# Reshaping a minibinder against a HicB family antitoxin

The target is a type II toxin-antitoxin system HicB family antitoxin from Komagataeibacter.

Target sequence: MTHIRPIRNDEDLDAAIAEVERLMLLNPKRGSPDGDRLEAMADLVAAYEAKHYPIDPDDPVDMTLTPYKNQHAHVRFELNDGIFAGRLAGINDIVTFEAETIEELQEAFHDAVDDYLETCSKIDRKPHSTVSG

Starting binder sequence: RSRLLRRARRFAEELLDMSDEEDEEELERAIRFMEFMGPRMPHSKAFKALLLLVYEIFRRRRQ

The two are predicted to dock like this:
């Protein structure tokens, strides 16, 4: 197609991403003109991102969970092990938890918080969390 | 960081804040976008991890 333009800067990148999103809404048939255009534009976006904004394969995607008893957590998915790995945030101690599914992740988070707070209570230690979230 | 990775992360964060009505369509589009773009980035472990997390959030919000 004569309508496919090179991506030479971040402005072109933004436009190309928007075009990919637009074409995906059309759900074009593979091999059709729109389908071919979608595939070509997606390849151009991926190539530009790989050259100018390389993805560190070990850089985790940190997500936060809904706070529980005023405690917050950061979670990442470790592809090599196939597990979600989380840690409590905003505290001076290291408290971690793991799970294989999102359902187990929430339970593991709540258990970790309950165990931490119980331990703090038994040794007369105040939980160090000031985030009211 | 990658614009694609930041975009996927932004989708996930928006899904956490969305209501149930029209946002289901937006969620489905975000999942489809991530599934389409993931194989095109051979070193996208973080993107695939984000896709899995978004998909699980979607499943939980439906029931």
């Amino acid at each position: 197609m004569t309508h496919i333009r090179p991506i030479r800067n971040d402005e072109d990148l933004d436009a190309a991403i928007a075009e990919v999103e637009r074409l995906m809404l059309l759900n074009p048939k593979r091999g059709s003109p729109d389908g071919d255009r979608l595939e070509a534009m997606a390849d151009l976006v991926a190539a530009y991102e790989a050259k100018h904004y390389p993805i560190d394969p070990d850089d985790p995607v940190d997500m936060t969970l809904t706070p529980y008893k005023n405690q917050h957590a950061h979670v990442r998915f470790e592809l090599n092990d196939g597990i979600f790995a989380g840690r409590l945030a905003g505290i001076n101690d290291i408290v971690t938890f793991e799970a294989e599914t999102i359902e187990e992740l929430q339970e593991a988070f709540h258990d970790a918080v309950d165990d931490y707070l119980e331990t703090c209570s038994k040794i007369d230690r105040k939980p160090h969390s000031t985030v009211s979230g | 960081r990658s614009r694609l990775l930041r975009r996927a992360r932004r989708f996930a964060e928006e899904l956490l804040d969305m209501s149930d009505e029209e946002d289901e369509e937006e969620l489905e589009r975000a999942i489809r976008f991530m599934e389409f773009m993931g194989p095109r980035m051979p070193h996208s472990k973080a993107f695939k991890a984000l896709l899995l997390l978004v998909y699980e959030i979607f499943r939980r919000r439906r029931q």

Every structure and effect on binding described here is a computed prediction, not a measurement.

## The target's helices and M63 strand

Step 1 makes the replacements R32M/F33D in the binder's helix 2. R32 only grazes target M24, while F33 rests against target V20, E21 and M24. This binder is predicted to engage the target less tightly than the starting design, which is retained. The variant cannot be placed reliably. Putting a carboxylate against nonpolar surface, beside a glutamate, is a plausible cause, though neither replacement is tested alone.

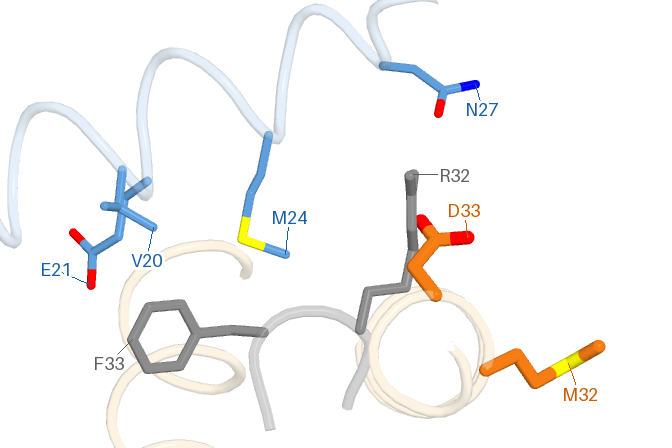
R32M/F33D laid onto the earlier pose near target V20, E21 and M24, with old side chains gray, new ones orange and target residues blue. Dashes in these pictures mark polar contacts in a single prediction; the text goes by what most predictions agree on, which may be fewer bonds.

Step 2 tries R3A/M41Y. R3, in helix 1, forms salt bridges with target D10 and D14, and the loop residue M41 touches target I55. The modelled grip neither tightens nor loosens appreciably, so the starting design stays. A3 gives up the salt bridges, while Y41 adds contact with target A46 and a hydrogen bond to target E49. Loss and gain may cancel.

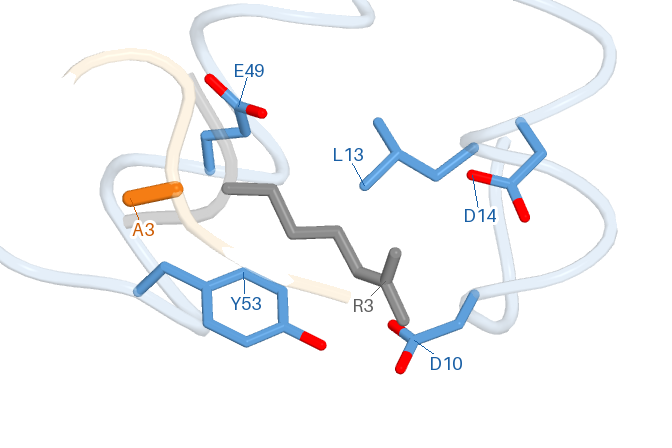
R3A beside target D10, L13, D14 and E49.

Step 3 introduces D17N/L50Y. D17, in helix 1, has no consistent partner, and L50, in helix 3, lies against target V61 and M63. The variant is predicted to perform better and becomes the best design so far. N17 hydrogen-bonds to the target backbone at T64 and T66 and to the T66 side chain. Y50 keeps the leucine's contacts and bonds to the backbone of target D62. Both new side chains can donate hydrogen bonds, which probably suits the exposed backbone here.

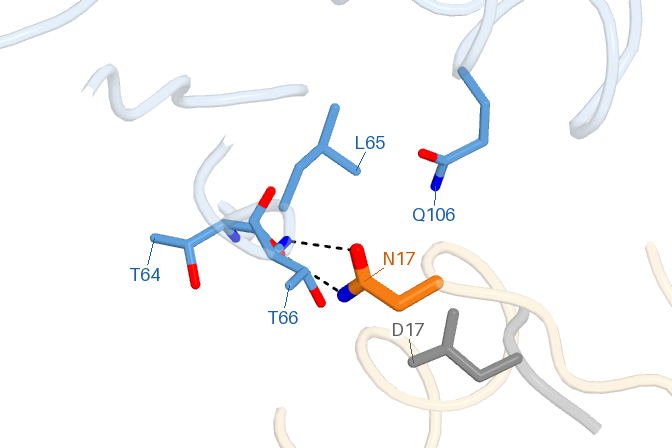
D17N near target T64, L65 and T66, with the old binder laid onto the new pose.

Step 4, F33Y, adds a hydroxyl to the binder ring that meets target V20, E21 and M24. The predicted grip loosens, and F33 stays. The binder sits differently, with Y33 touching target I17 in place of V20. As step 1 also suggests, this patch may resist polar groups.

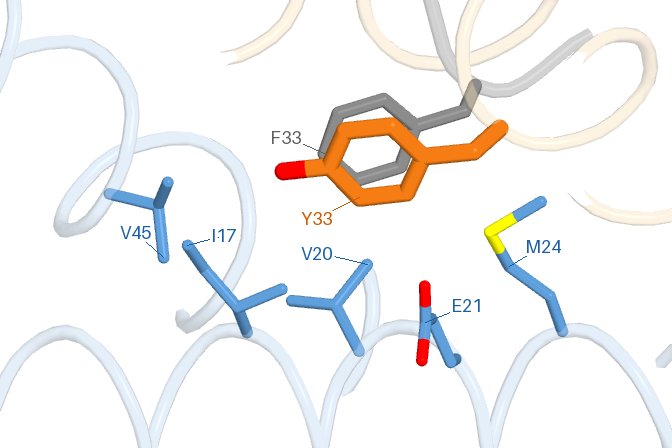
F33Y among target I17, V20, E21 and M24.

## The target's acidic loop

Step 5 makes K45N near the start of helix 3, where the lysine touches target P57 and pairs with target D58. The resulting binder is expected to engage more tightly than the best design so far, and N45 is carried forward. It trades the salt bridge for a hydrogen bond to the backbone of target P57. A short amide may hold this loop more precisely than a flexible lysine.

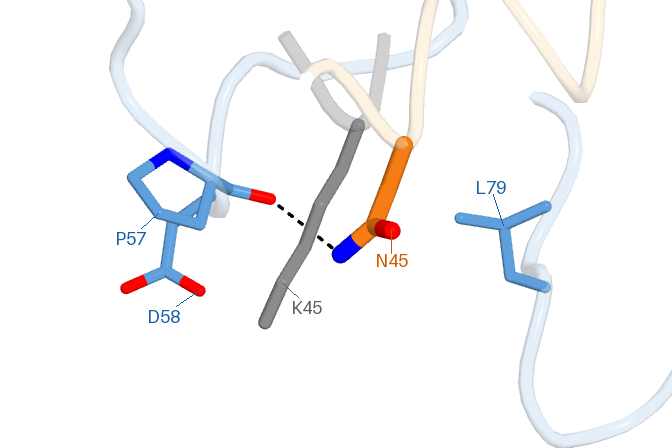
K45N beside target P57, D58 and L79.

Step 6 moves next door with A46Q, replacing a binder alanine that contacts target D59. The variant performs worse in the prediction and is dropped. Q46 reaches target I55 and V61 and bonds to the target backbone at D56 and P57, but binder L5, R40 and S44 lose existing contacts. The longer side chain may disturb the surrounding fit, despite its new bonds.

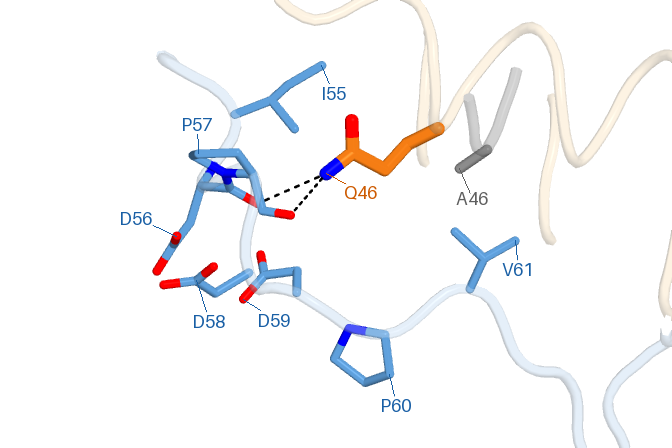
A46Q against the target loop from I55 to V61.

## Salt bridges and the surfaces around them

Step 7 combines E13F/R40L. E13, in helix 1, touches target M63 and hydrogen-bonds to both backbone and side chain of target T64. R40, in helix 2, lies over target A42 and A46 and pairs with target D43. The computed grip loosens sharply, and neither replacement is kept. No dependable binding arrangement emerges, perhaps because neither hydrophobic side chain can reproduce those polar interactions.

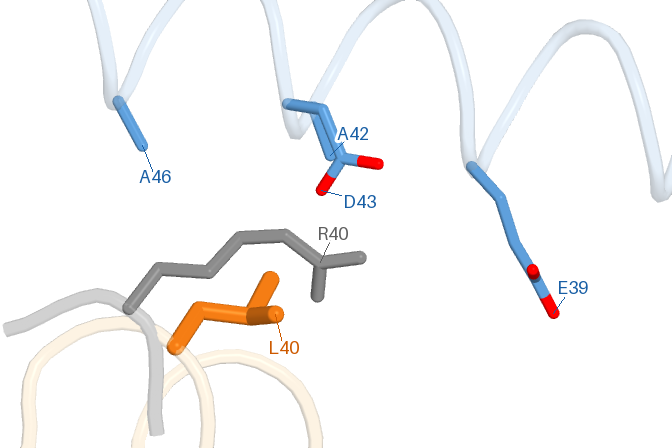
R40L laid onto the earlier pose near target A42, D43 and A46.

Step 8 tests R29K/M41F. R29, in helix 2, contacts target L25, and binder M41 contacts target I55. This binder is predicted to engage far less tightly than the best design so far and is set aside. K29 still meets L25, while F41 leaves I55 for target A46 and E49. Unlike the tyrosine of step 2, it cannot hydrogen-bond to E49, but the contacts do not clearly explain so large a drop.

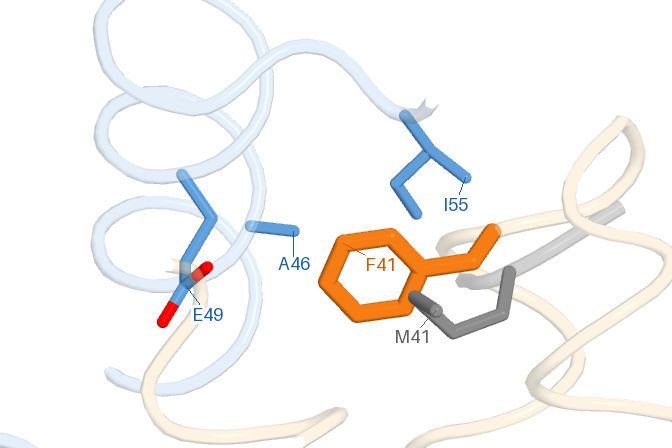
M41F near target A46, E49 and I55.

Step 9 makes R7K/L16S in helix 1. R7 pairs with target E21, and L16 nestles among target M63, L65 and I102. Predicted performance is far worse, so both originals remain. K7 preserves the salt bridge, but S16 has no lasting contact and the binder shifts. Losing the leucine's hydrophobic anchorage is the likelier cause, although this pair cannot establish that.

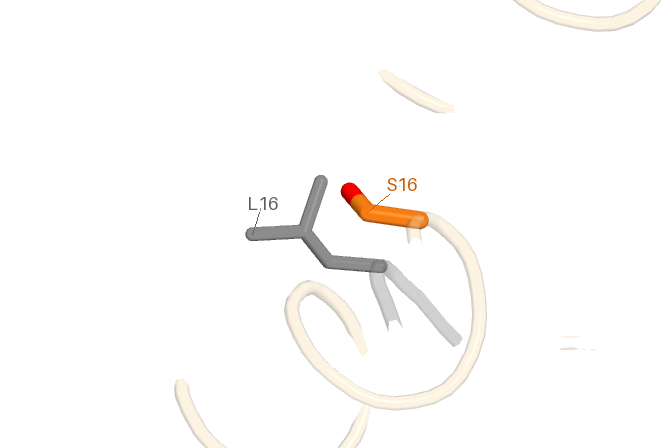
L16S, with the old binder laid onto the new pose and no target residue close enough to draw.

## The target's strands and adjoining loop

Step 10, Y50F, removes the hydroxyl from the binder tyrosine that touches target V61 and bonds to the backbone of target D62. The modelled grip loosens greatly, and Y50 stays. F50 lies against target V61 and M63 but cannot make the bond. Since only the hydroxyl differs, that hydrogen bond appears to matter a great deal.

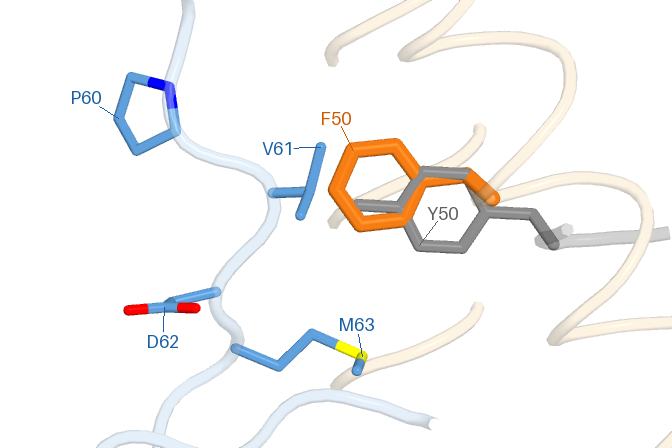
Y50F beside target V61, D62 and M63.

Step 11 introduces L53V in helix 3, where the leucine contacts target M63 and F84. The binder bearing L53V is predicted to engage more tightly and becomes the best design so far. V53 keeps both partners and adds target F77, while binder E13 and Y50 gain contact with target T64 and M63, respectively. The smaller side chain may let the surfaces settle closer together.

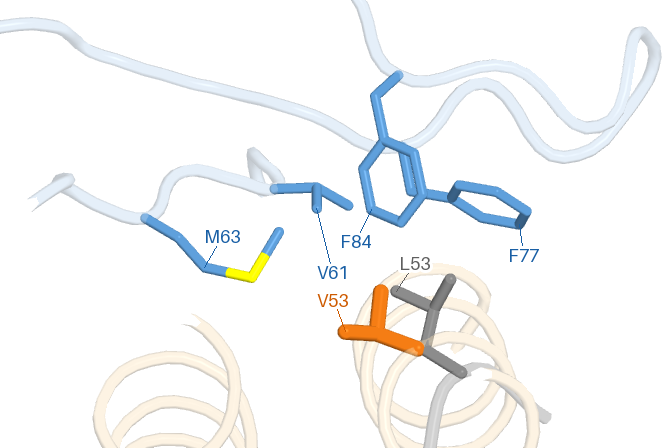
L53V among target M63, F77 and F84.

Step 12 tries E13N, at the binder glutamate that touches target M63 and T64 and hydrogen-bonds to the latter. The variant is computed to perform worse and is not kept. N13 retains the bond to the T64 backbone but loses the one to its side chain, possibly because asparagine is too short to reach both.

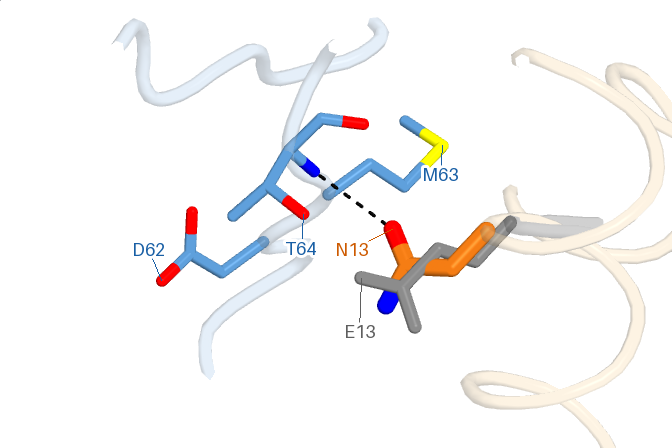
E13N near target D62, M63 and T64.

Step 13 makes K48Q/E56M in helix 3. K48 just brushes target L79, and E56 has no regular partner. The predicted grip tightens, and both replacements are carried forward. Q48 remains peripheral, whereas M56 settles against target F77, F84 and I102. Binder N45 also gains hydrogen bonds to target P57 and D58. Covering a hydrophobic patch with methionine is the likely benefit, though it is not tested separately.

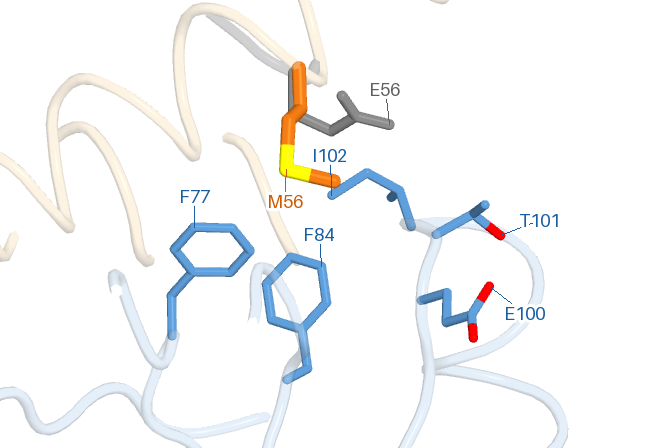
E56M beside target F77, F84 and I102.

Step 14 repeats A46Q on this updated binder, whose alanine still touches target D59. It is expected to engage less tightly than the best design so far, so alanine stays. Q46 bonds to the target backbone at D56, P57 and D59, yet binder S2, L5 and L16 lose contacts. Again, extra bulk seems to cost fit elsewhere.

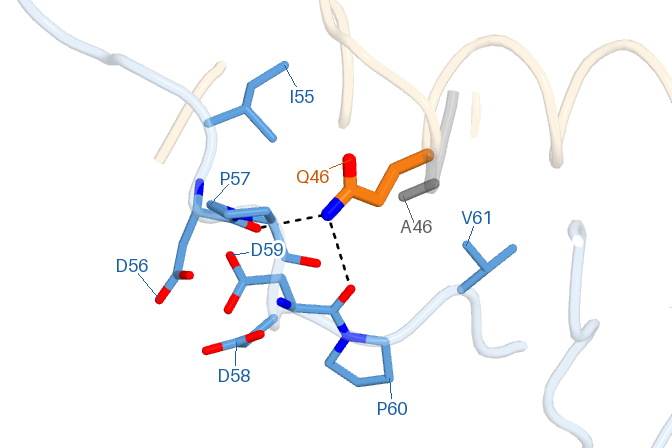
A46Q near target D56, P57, D59 and V61.

Step 15 revisits E13N, with the binder glutamate still holding target M63 and T64. This time the variant is predicted to perform far worse, and E13 remains. N13 again misses the T64 side chain, and binder S2, L16 and N45 also lose interactions, which may account for the larger penalty.

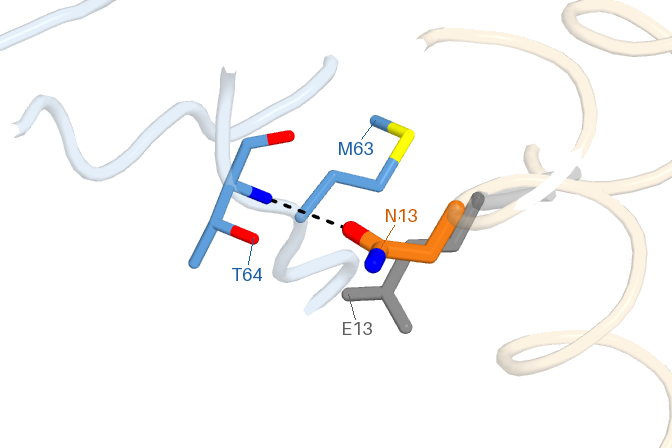
E13N beside target M63 and T64.

## The binder's loops and helix ends

Step 16 makes S2K just before helix 1, where the serine hydrogen-bonds to target E49 and touches target I55. The computed grip loosens drastically, and S2 is retained. The variant's position on the target becomes uncertain. Lysine might seem a natural partner for glutamate, but this spot probably lacks room for it.

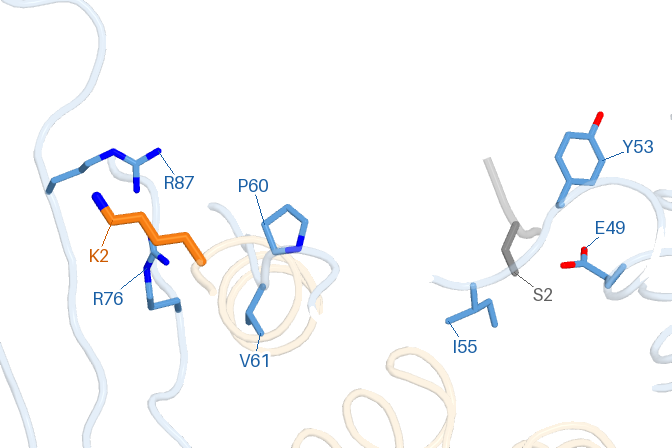
S2K laid onto the earlier pose near target E49, Y53 and I55.

Step 17 tests S19P, at a binder loop position without stable target contact. This binder is predicted to engage less tightly and is dropped. P19 also stays clear of the target, while binder L5, N45 and A46 lose contacts with the target's acidic loop. Proline's rigidity might shift the helices, but no direct contact explains the result.

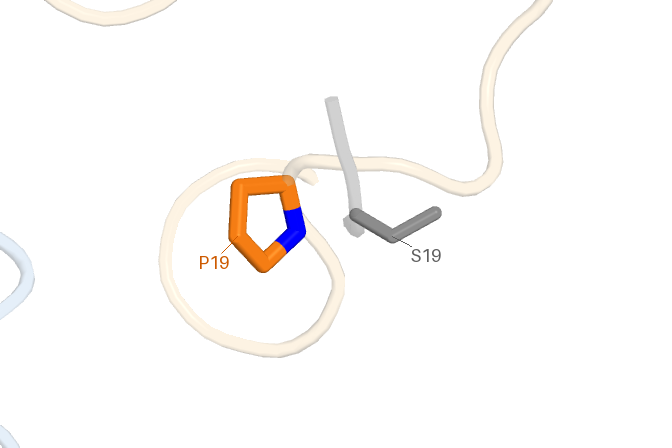
S19P, with no target residue near enough to draw.

Step 18 pairs S19P/N45R. Binder S19 has no steady partner, while N45 bonds to target P57 and D58 and touches target L79. The variant's predicted performance is far worse than that of the best design so far, which stands. P19 still makes no steady contact, and R45 keeps only L79. Since the drop exceeds that of S19P alone, losing the asparagine's bonds probably adds to it.

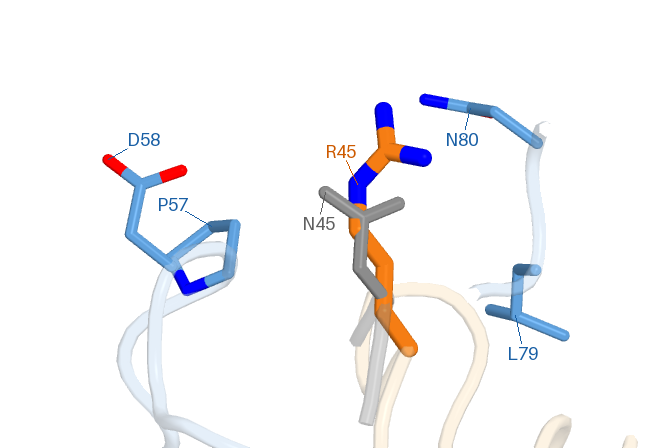
N45R near target P57, D58 and L79.

Step 19 combines N45R/A46Q, replacing the binder asparagine bonded to target P57 and D58 and the alanine against target D59. The modelled grip loosens, and neither is kept. R45 touches target L79 and bonds to target N80, while Q46 bonds to the acidic loop's backbone. These bonds may partly offset the missing asparagine, but binder S2, L5 and L16 lose the same contacts as in step 14.

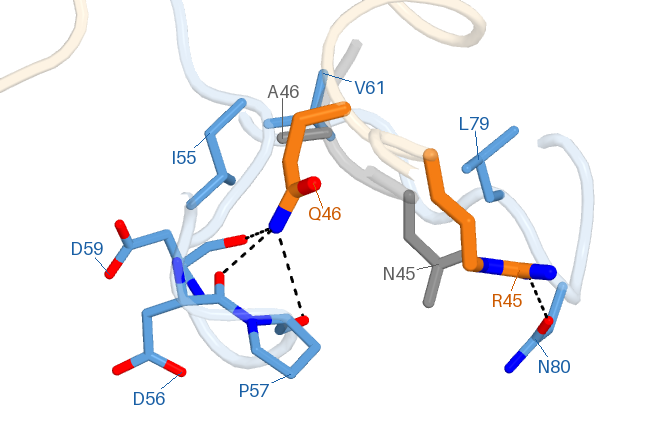
N45R/A46Q among target D56, P57, D59, L79 and N80.

## The interface as a whole

The overall best design comes from step 13 and carries D17N/K45N/K48Q/L50Y/L53V/E56M. It is predicted to perform far better than the starting binder, with a confidently modelled interface.

Final binder sequence: RSRLLRRARRFAEELLNMSDEEDEEELERAIRFMEFMGPRMPHSNAFQAYLLVVYMIFRRRRQ

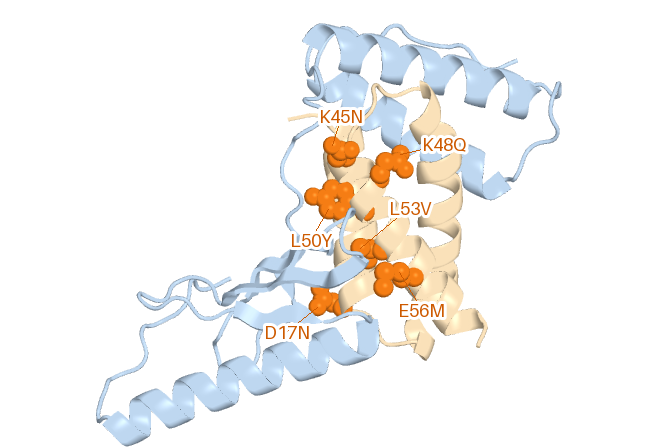
The final complex, with the target pale blue, the binder pale orange and side chains that differ from the start as orange spheres.

The predictions favor a binder that covers target M63, F77, F84 and I102 with well-fitted hydrophobic side chains: leucine at 16, a compact valine at 53 and probably methionine at 56. Around that patch they favor hydrogen bonds, many to the target's backbone. Binder E13 and N17 serve target T64 and T66, the hydroxyl of binder Y50 reaches target D62, and binder N45 holds target P57 and D58.

Along the target's helices, the favored design retains nonpolar F33 against target M24, with R7 and R40 facing target E21 and D43, although these arginines are only tested in paired replacements.

The predictions argue against bulky side chains at binder positions 2 and 46, added polarity at 33, a shorter side chain at 13, removing the hydroxyl at 50 and proline at 19. Although much of this target surface is acidic, they prefer small, neutral hydrogen-bonding side chains at 2 and 45 to long, positively charged ones.